Target, a DUF1048 domain-containing protein from Streptosporangiaceae: MAAESNEPKSRYRQYLEMVTGPIEDKKRYRQFKARTEQLPANYHTAIEALQRYMQYFAPGDADSLLTMLEDLADLFEQSAADGIPIREVVGEDPVEFAETFLRNYPAGHWIGRERERLSNAIDRATGDKQ

Starting design, a 75-residue minibinder: NRIKRDYRKVYRVYKRLLKEDISPKARRKYKRKMRLMKKVVDEAADTADDDTAEDMLITLLFMNAEIMSALKAAQ

Co-folded model of the target and the binder:
């Protein structure tokens, strides 16, 4: 009976498959998430905050986004293993860290330029720091 | 709710893309994708099921990347 397979969960997967890319991209993301969950709790909290800040600034294809996330996980895993405190990894300004990290990925370059134009324009208009 | 917030982020980028002179084929493609995703979000975002919610968040993330790329190419 084809109708019995249309329960909410089954229907959602069908819709998601229609709008998503390859299943391998979802698998890579789930593997990334699993890596972050294995970090000590404070490192896990920090990497999630950085991911949430960065992920919508790195437009491009799924491979570029996933590579960026995987590289972030590599950094945090190594830092935790070496006992390097989060503040030493990220520095005093986590936004500066995140934007510097994003510049390593071609898909994020044009967003970084637009942010600089906006920041410079506001600095010029106010003369104040925000 | 993260899913609804993320959907709104993707929708804002999609609205920006609609303002560009994109092909009718591209316009139909993204309209269909947004319509399907809205249906899933409206029906399931509040259930907070772990696997379904993660699939929705992953899908929204990849849709954002694709639409942002299309927006950049159209500008």
């Amino acid at each position: 009976m084809a109708a019995e397979s249309n329960e909410p969960k089954s229907r959602y997967r069908q819709y998601l498959e229609m709008v998503t890319g390859p299943i391998e991209d979802k698998k890579r993301y789930r593997q990334f998430k699993a890596r972050t969950e294995q970090l000590p709790a404070n490192y896990h909290t920090a990497i999630e905050a950085l991911q949430r800040y960065m992920q919508y600034f790195a437009p491009g294809d799924a491979d570029s986004l996933l590579t960026m996330l995987e590289d972030l996980a590599d950094l945090f895993e190594q830092s935790a293993a070496d006992g390097i405190p989060i503040r030493e990894v990220v520095g005093e300004d986590p936004v500066e860290f995140a934007e510097t990290f994003l510049r390593n990925y071609p898909a994020g370059h044009w967003i970084g330029r637009e942010r600089e134009r906006l920041s410079n324009a506001i600095d010029r208009a106010t003369g104040d720091k925000q | 709710n993260r899913i609804k917030r993320d959907y709104r982020k993707v929708y804002r980028v999609y609205k920006r893309l609609l303002k560009e002179d994109i092909s009718p084929k591209a316009r139909r493609k993204y309209k269909r994708k947004m319509r399907l995703m809205k249906k899933v979000v409206d029906e399931a975002a509040d259930t907070a099921d772990d696997d379904t919610a993660e699939d929705m968040l992953i899908t929204l993330l990849f849709m954002n990347a694709e639409i942002m790329s299309a927006l950049k190419a159209a500008q």

The site was mostly helical. Binder helix 2 lay against a hydrophobic stretch formed by target Y12, Y15, L16, M18 and V19. Helix 3 ran past the target's basic K26 and R30, over its Y29, L65 and L66, and out to its W110. All structures and binding outcomes here were computed, and none came from an assay. Each mutant was made from the baseline, meaning the best design up to that point, and compared with it.

## E43->L/L61->R

E43->L/L61->R was evaluated for its effect on binding, and the predicted call was unfavorable. Binder E43 had rested on target Y12, and binder L61 among target Y29, Q55, Y56 and L65. The mutant could not be placed reliably. A charge in that largely nonpolar patch may have hurt, but the swaps were not tested separately.

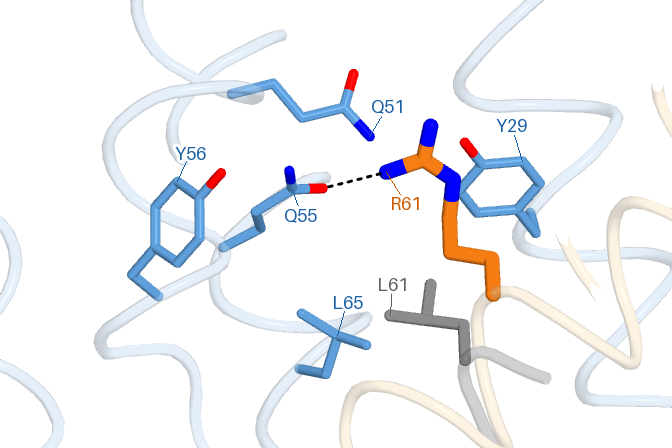
L61->R near target Y29, Y56 and L65, with the old side chain gray, the new one orange and target residues blue. The close-ups each come from a single predicted structure, whose polar contacts are dashed; the text follows the consensus of the predictions, so the two can differ.

## A65->I/E66->F

With A65->I/E66->F, the binder's engagement was predicted to be impaired. These helix 3 positions had only grazed the target's P59–G60 loop. No dependable pose emerged, so crowding by the larger side chains is only a guess.

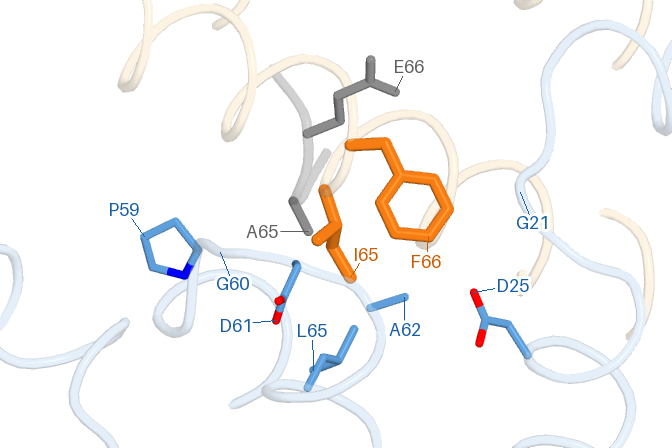
A65->I/E66->F laid onto the baseline pose, beside target P59 and G60.

## K33->W

What K33->W did to modelled binding was essentially nothing, and it was not kept. On helix 2, tryptophan leaned on target V19 as lysine had, and hydrogen-bonded to its backbone. Elsewhere, binder F62 reached target T20 while binder D6 and N64 left target Y56, so gains and losses may have cancelled.

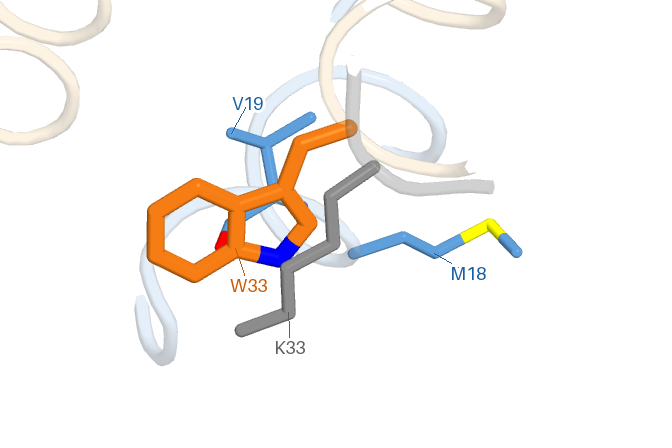
K33->W beside target M18 and V19.

## T52->L

The computed call on T52->L was favorable, making it the new baseline. Threonine, near the start of helix 3, had hardly reached target Y12, whereas leucine packed against it. A longer nonpolar side chain probably covered the ring better. Binder L36 and V40 also picked up target Y15 and L16, respectively.

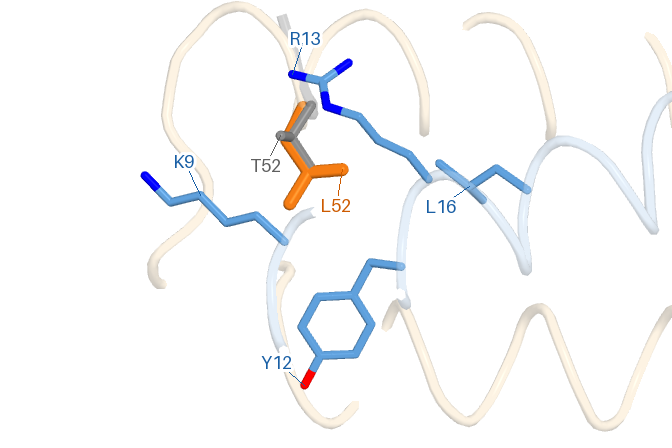
T52->L among target K9, Y12, R13 and L16.

## A44->L

Once the binder took on A44->L, its expected engagement was weakened. Either residue touched target Y12 from helix 2, but with leucine, binder E43 lost its hydrogen bond to that tyrosine and binder D49 its salt bridge to target K9. The extra bulk may have pushed the neighbors away.

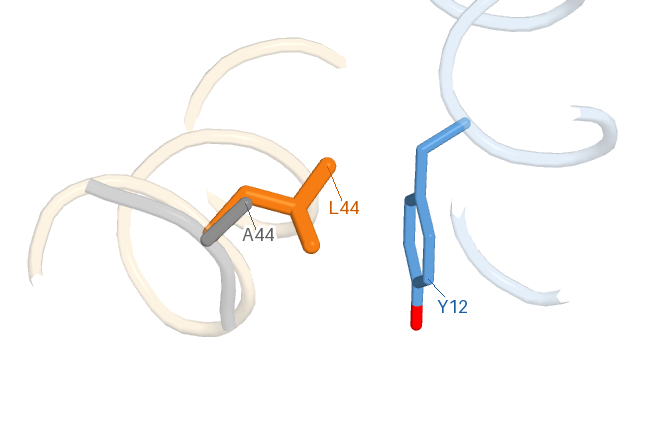
A44->L against target Y12.

## D55->L

D55->L improved predicted binding and was carried forward. The helix 3 aspartate had formed salt bridges with target K26 and R30. Leucine instead nestled against target R13, I23 and K26, while binder D51 paired with target R13 and R30. Lysine and arginine have long hydrocarbon stems, so this spot plausibly suited a nonpolar residue, with a nearby acid serving the charged tips.

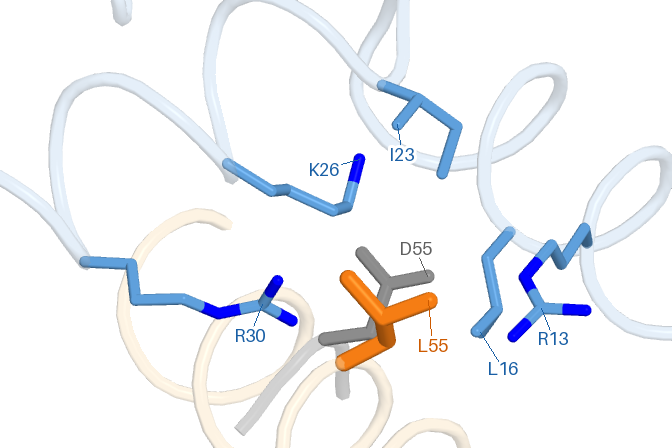
D55->L among target R13, I23, K26 and R30.

## L36->W

L36->W was assessed, and the prediction was unfavorable. Leucine on helix 2 had spanned target Y15, M18 and V19. Tryptophan kept the first two but let go of V19, suggesting that its rigid ring followed this surface less well.

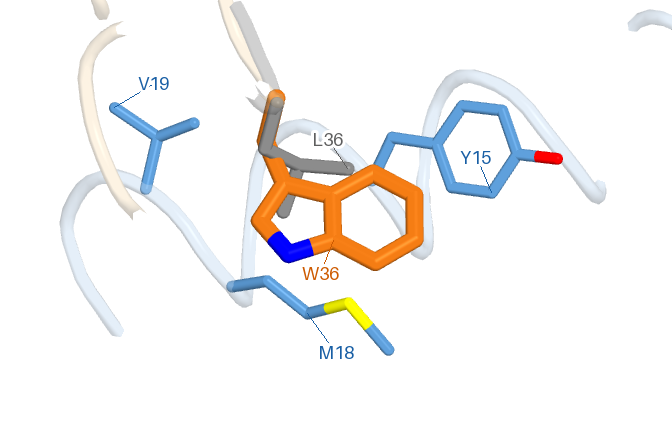
L36->W beside target Y15, M18 and V19.

## L55->F

With L55->F, modelled engagement was severely impaired. Leucine had fitted among target R13, I23 and K26, and the mutant gave no trustworthy pose. Presumably the space was wrongly shaped for a ring, so hydrophobicity alone was not enough.

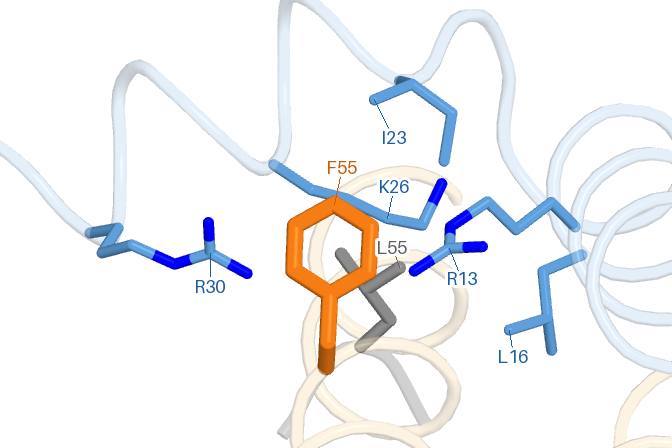
L55->F laid onto the baseline pose, near target R13, I23 and K26.

## E54->D/M63->L

What E54->D/M63->L did to computed binding was improve it, and both helix 3 swaps joined the baseline. The shorter acid kept the salt bridge to target R30 without packing against it, and leucine took over methionine's contact with target V19. Binder D51 gained a backbone hydrogen bond with target R30. Neither swap could be credited alone.

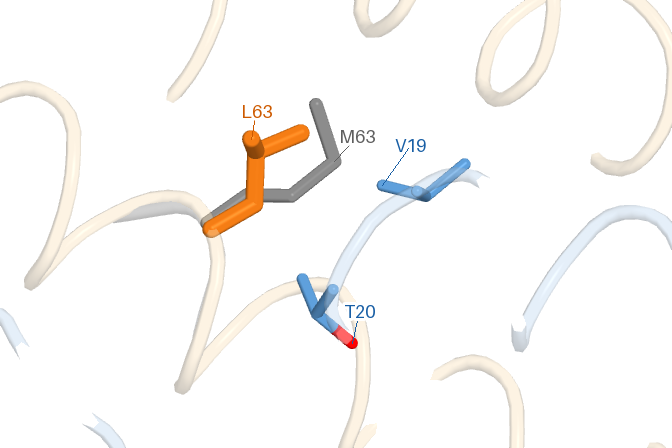
M63->L beside target V19 and T20.

## K72->R

For K72->R, the predicted call was favorable, and the swap was kept. Near the end of helix 3, lysine had touched target W110, while arginine reached target F57 too. Its broad, flat guanidinium group likely suited these aromatic rings.

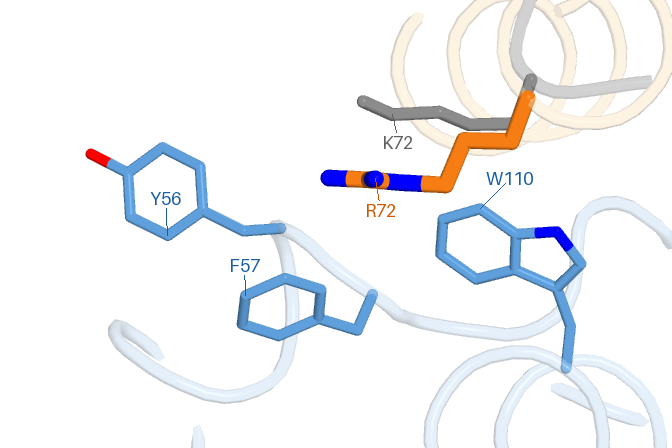
K72->R near target Y56, F57 and W110.

## L52->Q

Taking on L52->Q was expected to impair engagement. Glutamine still met target Y12, but binder E43 lost both its hydrogen bond and its packing there. Leucine had now outranked threonine and glutamine, which pointed to a nonpolar preference.

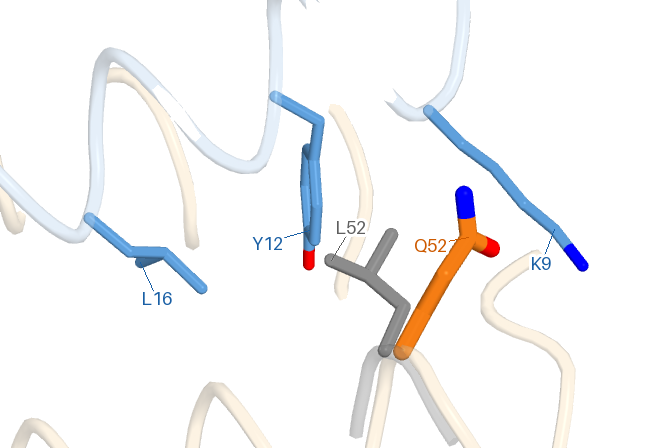
L52->Q near target K9, Y12 and L16.

## I58->D

I58->D reduced predicted binding sharply. Isoleucine, in helix 3, had lain against target K26 and Y29, and aspartate held only Y29. Binder D51 also lost its links to target R13 and R30. A short, charged side chain was probably poor cover for this surface.

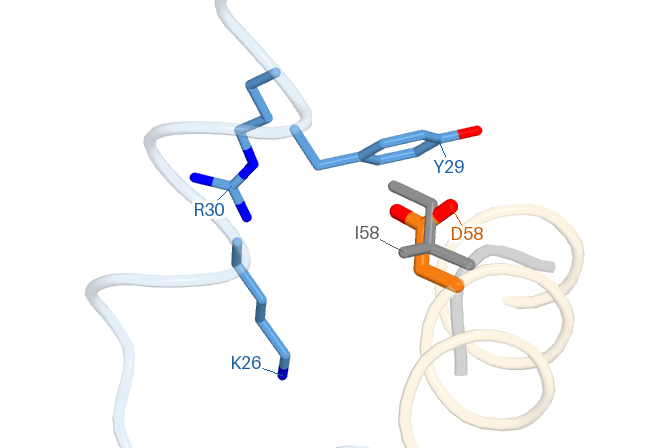
I58->D beside target K26, Y29 and R30.

## L61->V

L61->V was evaluated, and the computed call was neutral, so leucine stayed. In this baseline it packed only against target Y29, which the smaller valine also reached. That may explain the tolerance.

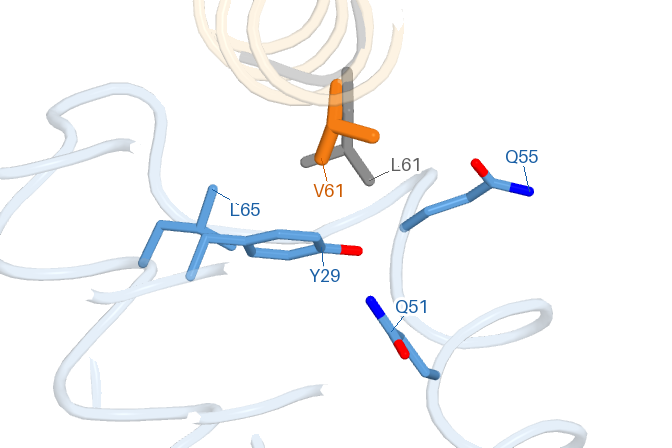
L61->V near target Y29, Q55 and L65.

## I58->Y

With I58->Y, engagement was predicted to suffer badly. Tyrosine kept target Y29 but traded target K26 for I23, and binder D51 lost its salt bridge to target R13. The large ring may have shifted how the helix sat.

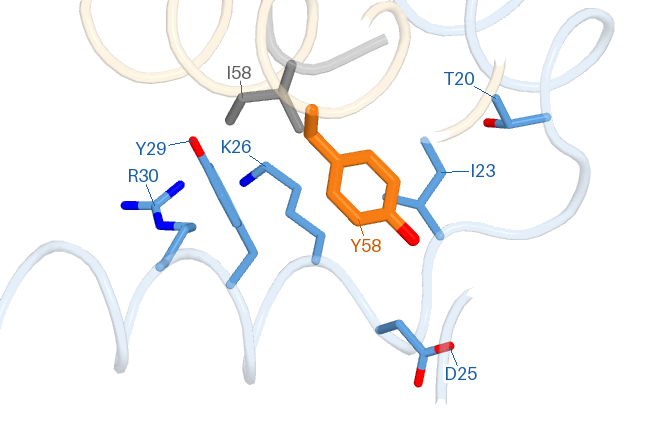
I58->Y among target I23, K26 and Y29.

## I58->K

What I58->K did to modelled binding was reduce it greatly. The pose was too uncertain for contacts to be read. Repulsion from target K26 and R30, along with the loss of isoleucine's packing, would be a reasonable explanation.

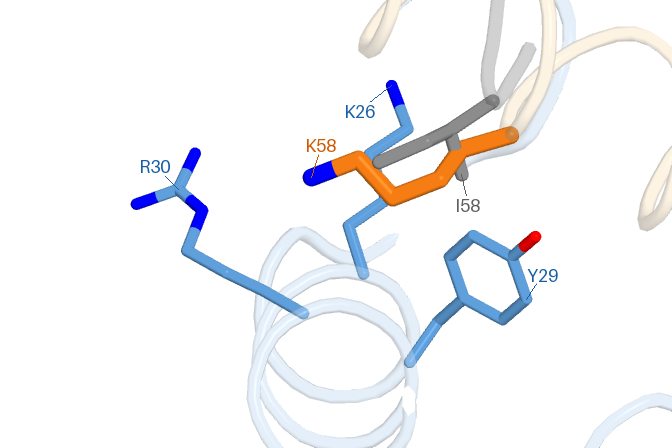
I58->K near target K26, Y29 and R30.

## I58->E

The predicted call on I58->E was strongly unfavorable. Glutamate retained target K26 and Y29 and even formed a salt bridge with target R30, but binder D51 lost its bridges to target R13 and R30. The acids may have competed. More broadly, acidic, basic and aromatic replacements all fell far behind, suggesting a need for a compact aliphatic residue.

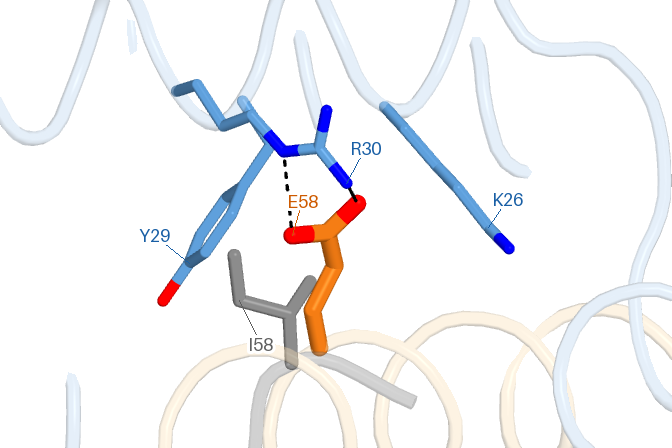
I58->E beside target K26, Y29 and R30.

## The best design and what the target wants

The best design carried T52->L/E54->D/D55->L/M63->L/K72->R and ranked far above the start in predicted binding: NRIKRDYRKVYRVYKRLLKEDISPKARRKYKRKMRLMKKVVDEAADTADDDLADLMLITLLFLNAEIMSALRAAQ

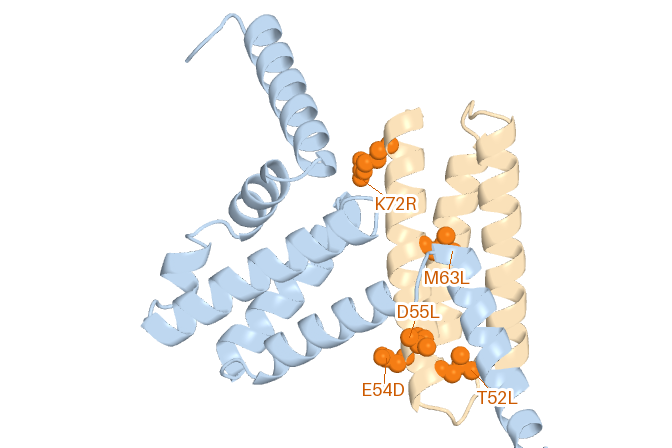
The final complex, with the target pale blue, the binder pale orange and side chains that differ from the start as orange spheres.

The predictions favor an aliphatic face on binder helix 3: leucine at 52 against target Y12, leucine at 55 among target R13, I23 and K26, and isoleucine at 58 against target K26 and Y29. Binder T59 and F62 also packed broadly, though neither was varied. Around that core, the favored design placed acidic D51 and D54 by target R30, and arginine at 72 on target F57 and W110. On helix 2, the predictions preferred leucine at 36 and alanine at 44 to the larger residues tried, while binder positions 33 and 61 tolerated tryptophan and valine, respectively.

They argue most strongly against aromatic rings at binder 55 or 58 and either charge at 58, and also against a polar residue at 52.